Designing a helical minibinder against a ubiquitin-like domain-containing protein from Hypocreales

The chemical problem at this site is that greasy and charged groups lie side by side. The target, a ubiquitin-like domain-containing protein from Hypocreales, presents strands bearing aromatic and aliphatic side chains alongside arginine and lysine, with more charges on the neighbouring loops and helical surface. A binder has to cover the nonpolar parts without stripping water from a charge and leaving it unpaired.

The target sequence, which may be one domain of the protein: MANIDDAHISVRFKYGIHTIYLFVDTLQPFSDITTELLDLLRERYPTGLNASLDSPEKTPIPDDAKLAYGVLNVPTDPTRGWKKLNVGEDEVFTPTKAGLKHNSIVAFNFVEDDGEEVLFEVEWPRDEEDS

The starting minibinder, 71 residues long: MLTIREKKLIEMLKAAAKEIAEENRLEDFDDIINFDNLFEQIYFLLKKYFKSRKEFERLLKKAIKELKKEQ

In silico complex, binder last:
Amino acid sequence: MANIDDAHISVRFKYGIHTIYLFVDTLQPFSDITTELLDLLRERYPTGLNASLDSPEKTPIPDDAKLAYGVLNVPTDPTRGWKKLNVGEDEVFTPTKAGLKHNSIVAFNFVEDDGEEVLFEVEWPRDEEDS
Amino acid sequence: MLTIREKKLIEMLKAAAKEIAEENRLEDFDDIINFDNLFEQIYFLLKKYFKSRKEFERLLKKAIKELKKEQ
């Protein structure tokens, strides 16, 4: 059982239709967070992840996976898209250094190169157009 | 009195319950407790942080009660 104290913040990691709820230690580097996230993804979704409700195709989790992370350009408006979160070289930044706060929403995607441009695919629940 | 841990768990439970309600277009947050598929879904997502299923249910009920007051 994980200990949760004042040094921990909750983060919602999003990929496609999936949300992974984690408490992360604000005193540890993102490299530890990536390790934990990948371990959890492999445990929960051994056949891969769904990018979209409309596609049956799953994205397998690579054996030597690397992740890029993103945050919303405008936290209250997902239609304004995502920007890459800077986690430092070799993911050495802590969540605080990277700018995360309690209840942050962070997208992720698999990448082959650390400097490559990344598209974040997150499917949001949609309200009816009329309210 | 709630501990720091319990307060943080309740806030995470509230966030997860809201997302499940939006995904399933629920009008009543109690549906998450009352329908087995929804309960197992939220439990699957969060169970690692709880000492037991009983603790999870207790804190989830508190989280749902708070959400209903905020409506």
């Amino acid at each position: 059982m994980a200990n949760i104290d004042d040094a921990h913040i909750s983060v919602r990691f999003k990929y496609g239709i999936h949300t992974i709820y984690l408490f992360v230690d604000t005193l540890q580097p993102f490299s530890d967070i990536t390790t934990e996230l990948l371990d959890l993804l492999r445990e929960r979704y051994p056949t891969g992840l769904n990018a979209s409700l409309d596609s049956p195709e799953k994205t397998p989790i690579p054996d030597d996976a690397k992740l890029a992370y993103g945050v919303l350009n405008v936290p209250t408006d997902p239609t304004r898209g995502w920007k890459k979160l800077n986690v430092g070289e070799d993911e050495v930044f802590t969540p605080t250094k990277a700018g995360l706060k309690h209840n942050s929403i962070v997208a992720f995607n698999f990448v082959e190169d650390d400097g490559e441009e990344v598209l974040f695919e997150v499917e949001w629940p949609r309200d009816e157009e009329d309210s | 009195m709630l501990t720091i841990r319990e307060k943080k768990l309740i806030e995470m439970l509230k966030a997860a319950a809201k997302e499940i309600a939006e995904e399933n277009r629920l009008e009543d947050f109690d549906d998450i407790i009352n329908f087995d598929n929804l309960f197992e879904q939220i439990y699957f997502l969060l169970k690692k942080y709880f000492k037991s299923r009983k603790e999870f249910e207790r804190l989830l009920k508190k989280a749902i009660k708070e959400l209903k007051k905020e409506q």

Every structure and every effect on binding here is a computational judgement drawn from a predicted interface, with nothing measured.

The starting binder engages mainly through its first and third helices. Its K8, L9, M12, A16, L45, L46 and Y49 gather over the target strand that carries Y21, L22 and F23. The beginning of helix 1 meets the target's N-terminal loop, and its later turns reach target R12, K14 and P125. Helix 3 also faces target E36 and R44. This design is the running best at the outset.

The first step is K8->M + L9->P, and the binder with this pair is predicted to underperform the running best by a wide margin. Both original helix 1 residues rest against target I4 and F23, and the lysine also hydrogen bonds to the backbone of target D5 and H8. The variant cannot be placed reliably on the target. Proline probably disturbs the helix, and methionine cannot donate the lysine's hydrogen bonds, but the two effects cannot be separated.

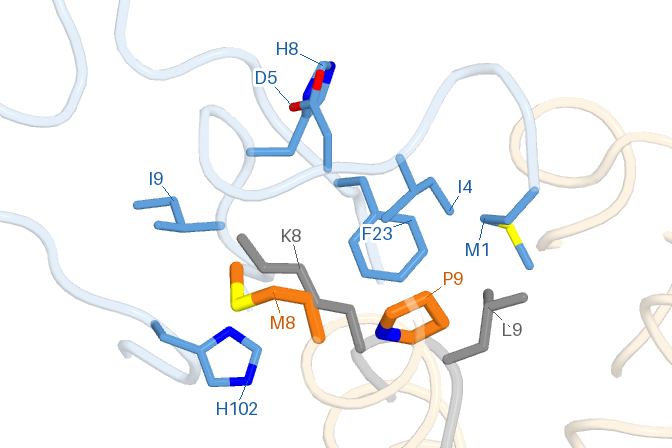
K8->M + L9->P, with old side chains in gray, new ones in orange, and target residues including I4, D5, H8 and F23 in blue. Here and below, any dashes link polar atoms that lie close in one sampled model; the text counts only contacts that most of the models share.

E19->I, further along helix 1, renders the binder far less potent in its predicted binding. The glutamate forms salt bridges with target R12 and K14 and a hydrogen bond with target Y21. Isoleucine finds no stable partner, and the binder settles into a different pose. The likely reading is that the carboxylate fixes the helix over this basic patch in a way hydrocarbon cannot.

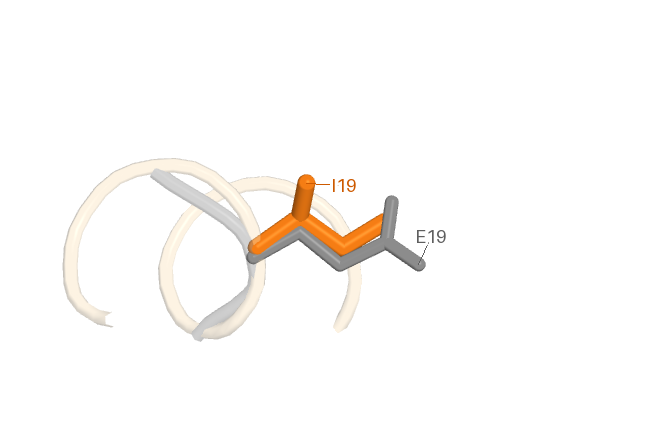
E19->I, with the old binder laid onto the new pose and no target residue close enough to be drawn.

Bearing A15->Y + K48->Q, the binder is predicted to bind the target more strongly. On helix 1, the alanine touches only target R12, whereas the tyrosine reaches target N103 as well. On helix 3, position 48 trades a salt bridge with target E36 for a hydrogen bond to target R44, and nearby binder F44 picks up target Y45. Broader coverage at 15 or the new partner at 48 could be responsible. Both mutations are carried forward in the new running best.

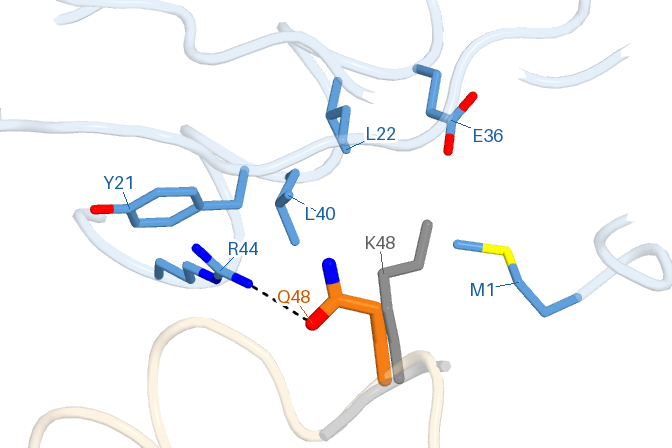
K48->Q, shown with target residues including E36, L40 and R44.

The binder with I4->L + F44->M underperforms the running best in the prediction. Leucine at binder position 4 lies against target D5 and D6 just as isoleucine does. On helix 3, the phenylalanine sits against target R44 and Y45, while methionine only grazes R44. That points toward the lost ring, a good flat partner for arginine and tyrosine, although the leucine may contribute too.

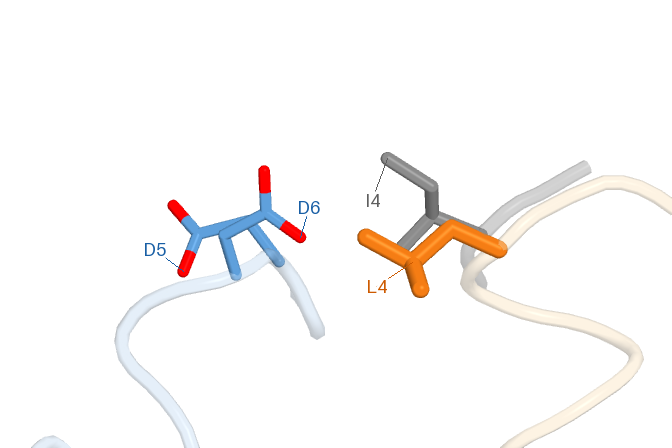
I4->L beside target D5 and D6.

M12->L renders the binder less potent at binding the target, as modelled. From the middle of helix 1, the methionine spreads across target S10, Y21, L22 and F23, and leucine keeps only the aromatic partners. Since both side chains are hydrophobic, shape is the probable issue: a long, flexible chain can follow the strand surface where a shorter, branched one falls short.

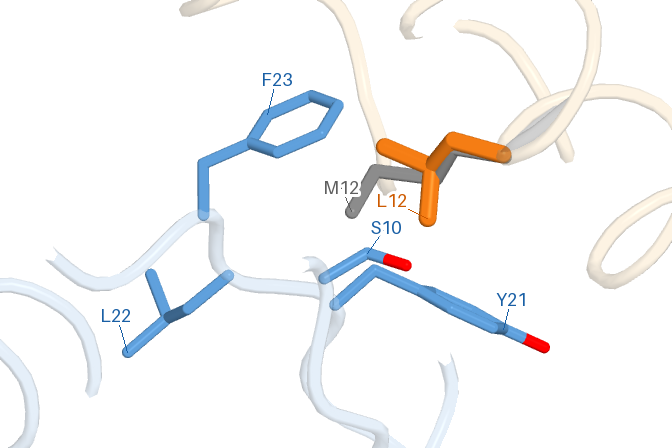
M12->L with target S10, Y21, L22 and F23.

With I4->D + R5->M at the start of helix 1, the binder is expected to bind much less strongly. The aspartate gives up the isoleucine's contact with target D5 and D6, while position 5 only brushes target I4 in either form. Binder K8 and L9 also come away from target I4. Repulsion between the new carboxylate and the acidic loop is a plausible cause, though removing the arginine shifts the local charge the same way.

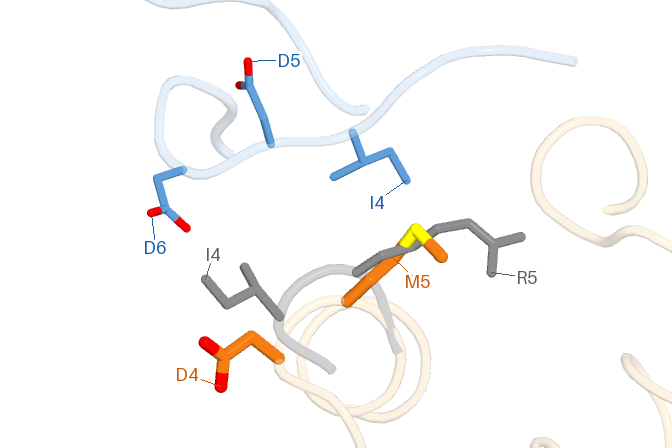
I4->D + R5->M near target I4, D5 and D6.

The binder with Y49->T is predicted to fall far short of the running best. This helix 3 tyrosine lies against target I4, L22 and F23 and hydrogen bonds to the backbone of F23. Threonine retains only the packing against F23, and binder M12 loses target L22. New contacts appear elsewhere, but they seem unable to replace a side chain that both covers nonpolar surface and reaches the strand's backbone.

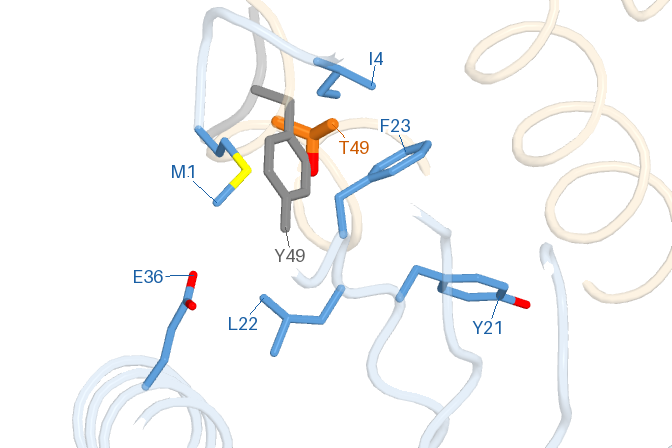
Y49->T with target residues including I4, L22 and F23.

L45->N, also on helix 3, leaves the binder far less potent in computed binding. The backbone hydrogen bond to target R44 survives, but the side chain leaves target Y21 and leans on R44 instead. Binder M12 again loses target L22. Asparagine is close to leucine in size, so its polarity is the likelier problem, making it a poor cover for the aromatic ring.

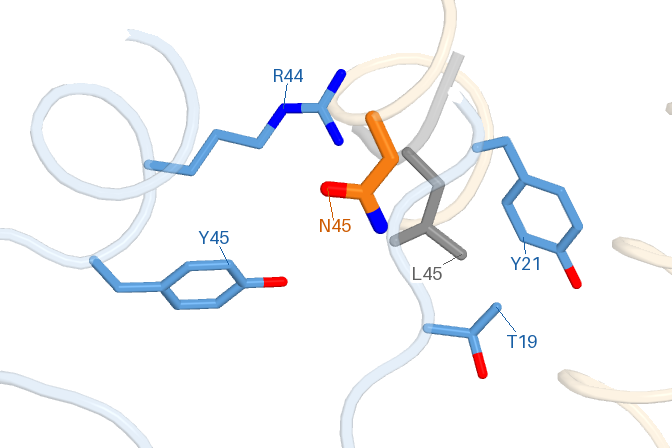
L45->N with target T19, Y21, R44 and Y45.

Bearing the E19->F substitution, the binder is predicted to bind far less strongly. The glutamate's links to target R12, K14 and Y21 are removed, and no trustworthy docking arrangement emerges. An aromatic ring can in principle pair with a cation, but here it appears to be no substitute for a negative charge.

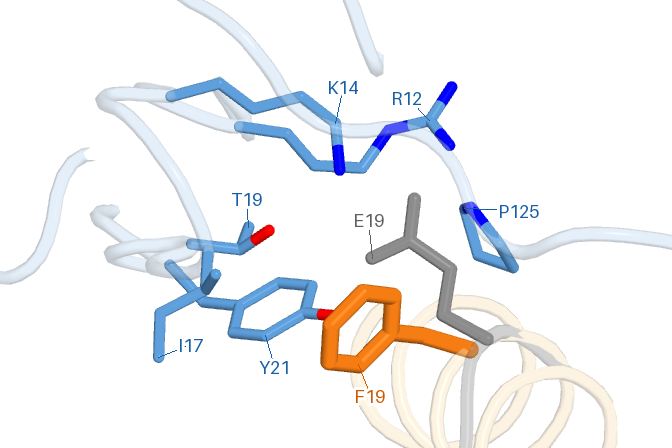
E19->F, with the variant laid onto the earlier design's pose, near target R12, K14 and Y21.

The binder with Y49->S is computed to underperform the running best. Like threonine, serine still touches target F23 but loses target I4, L22 and the backbone hydrogen bond. Together the two variants suggest that a hydroxyl is of little use without the ring's reach and bulk. The penalty is milder than for threonine, a difference the contacts do not clearly explain.

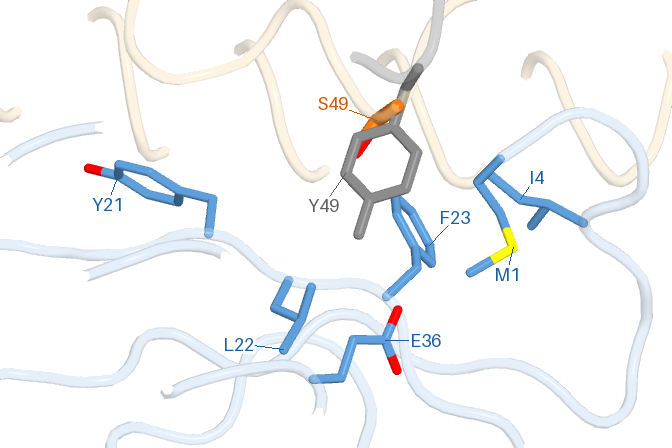
Y49->S with target residues including I4, L22 and F23.

Y15->L renders the binder more potent in its predicted binding. Leucine lies against the same target residues as tyrosine, R12 and N103, and further along helix 1 binder E22 gains contact with target R126. With the local partners unchanged, the contacts say little about the cause, though the smaller side chain may fit more easily along the arginine's aliphatic stem. The running best now carries L15 and Q48.

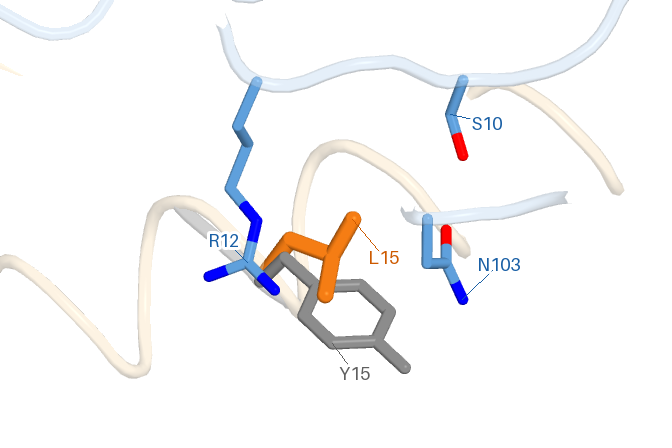
Y15->L with target S10, R12 and N103.

Bearing E22->A + Q48->R, the binder binds with about the same predicted strength. The alanine keeps target P125 but loses R126. The arginine forms a salt bridge with target E36 and touches target L40, yet it also brings its positive charge close to target R44. Gains and losses may cancel, or neither change may matter much, and the pair is not kept.

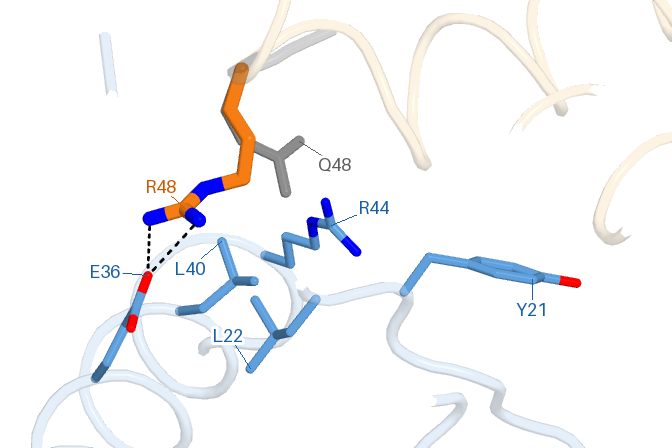
Q48->R with target residues including E36, L40 and R44.

The binder with K51->S roughly matches the running best in the prediction. This position is in the loop after helix 3, where neither lysine nor serine has a lasting contact with the target, which probably explains the indifference. The lysine stays.

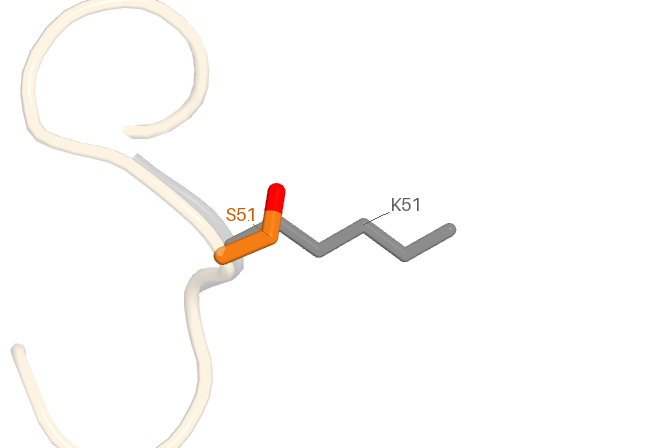
K51->S, with no target residue close enough to be drawn.

E57->R renders the binder neither clearly more nor less potent, as modelled. Both side chains, on helix 4, stay out of steady contact with the target, so even a charge reversal seems to pass unnoticed. The running best is unchanged.

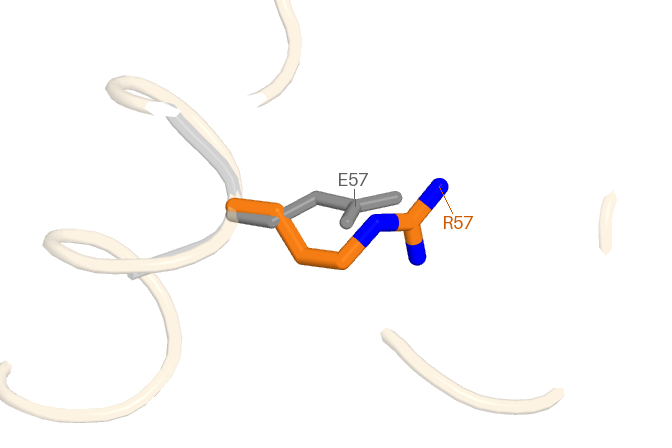
E57->R, with no target residue near enough to appear.

Bearing L15->Q, the binder is expected to bind with essentially unchanged strength. Glutamine gives up the leucine's packing against target R12, stays against target N103, and hydrogen bonds to target S10 and N103. This spot apparently accepts polar bonding in exchange for nonpolar contact. Leucine remains in the running best.

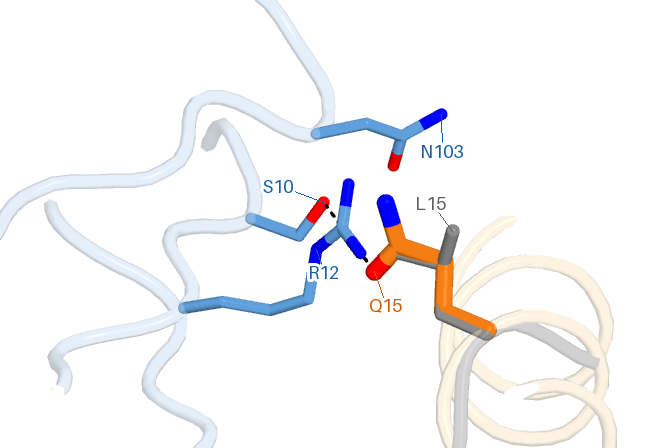
L15->Q with target S10, R12 and N103.

The binder with E11->Q + E19->W is predicted to underperform the running best severely. Binder E11, on helix 1, has no regular partner on the target, whereas E19 holds target R12, K14 and Y21. The variant has no dependable placement. Given the single mutations at 19, losing that carboxylate is the likely cause, although E11->Q is not tested alone.

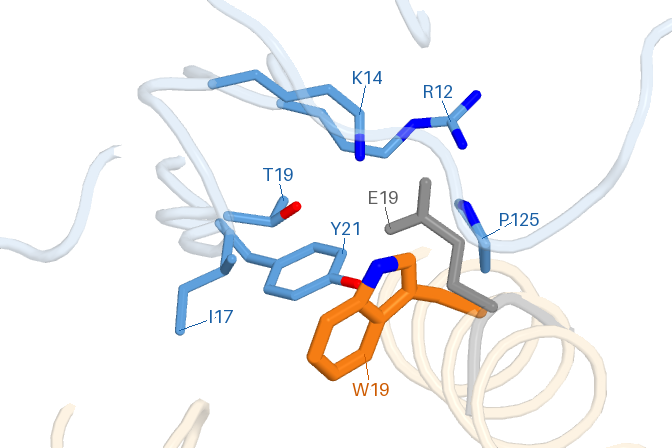
E19->W, with the variant laid onto the earlier design's pose, near target R12, K14 and Y21.

E19->Y + L46->V makes the binder far less potent in predicted binding. Tyrosine offers a hydroxyl but no charge for target R12 and K14, and valine shortens a helix 3 side chain that rests on target Y21. Again the binder's position on the target is left uncertain. The result fits the other replacements of binder E19, so the valine's own effect is unknown.

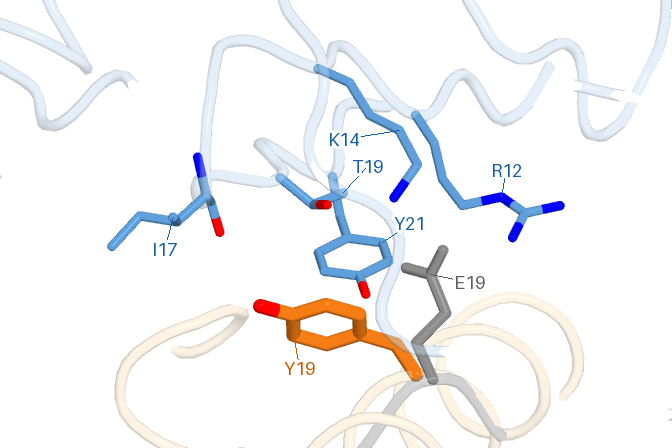
E19->Y, with the variant laid onto the earlier design's pose, near target R12, K14 and Y21.

The best design overall differs from the start by A15->L + K48->Q. It is predicted to bind better than the starting binder, and its interface is modelled with confidence.

Its sequence: MLTIREKKLIEMLKLAAKEIAEENRLEDFDDIINFDNLFEQIYFLLKQYFKSRKEFERLLKKAIKELKKEQ

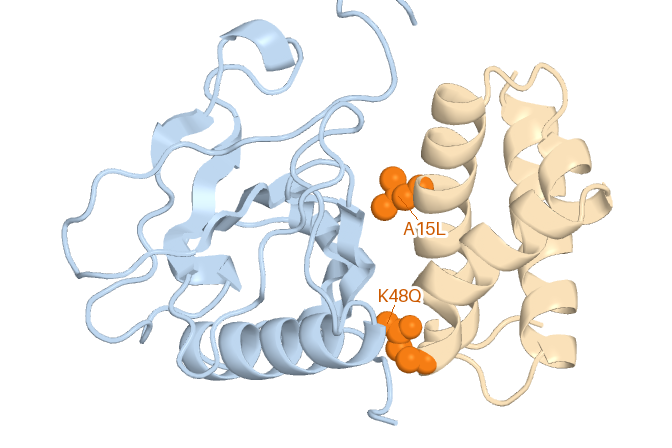
The whole final complex, with the target in pale blue, the binder in pale orange, and the side chains from A15->L + K48->Q as orange spheres.

The predictions favor a binder that pairs a charged anchor with a closely fitted nonpolar cover. The anchor is glutamate at binder position 19, facing target R12, K14 and Y21, and every variant with an aliphatic or aromatic residue there fares far worse. Over the target strand from Y21 to F23, the preferred binder residues are a flexible methionine at 12, a hydrophobic leucine at 45, and a tyrosine at 49 that reaches the backbone. Binder I4, K8, L9, F44 and L46 also line the interface and look worth keeping, though they are changed only in pairs.

There is more freedom around the edge. At binder position 15, leucine is favored over tyrosine, and glutamine does about as well as leucine. Glutamine at 48 offers target R44 a neutral hydrogen-bond partner, though its own benefit is never isolated, and binder positions 51 and 57 tolerate the changes tried. Beyond losing the anchor, the predictions argue against small or polar replacements over the target's aromatic strand and, more tentatively, against proline within helix 1 or added negative charge beside target D5 and D6.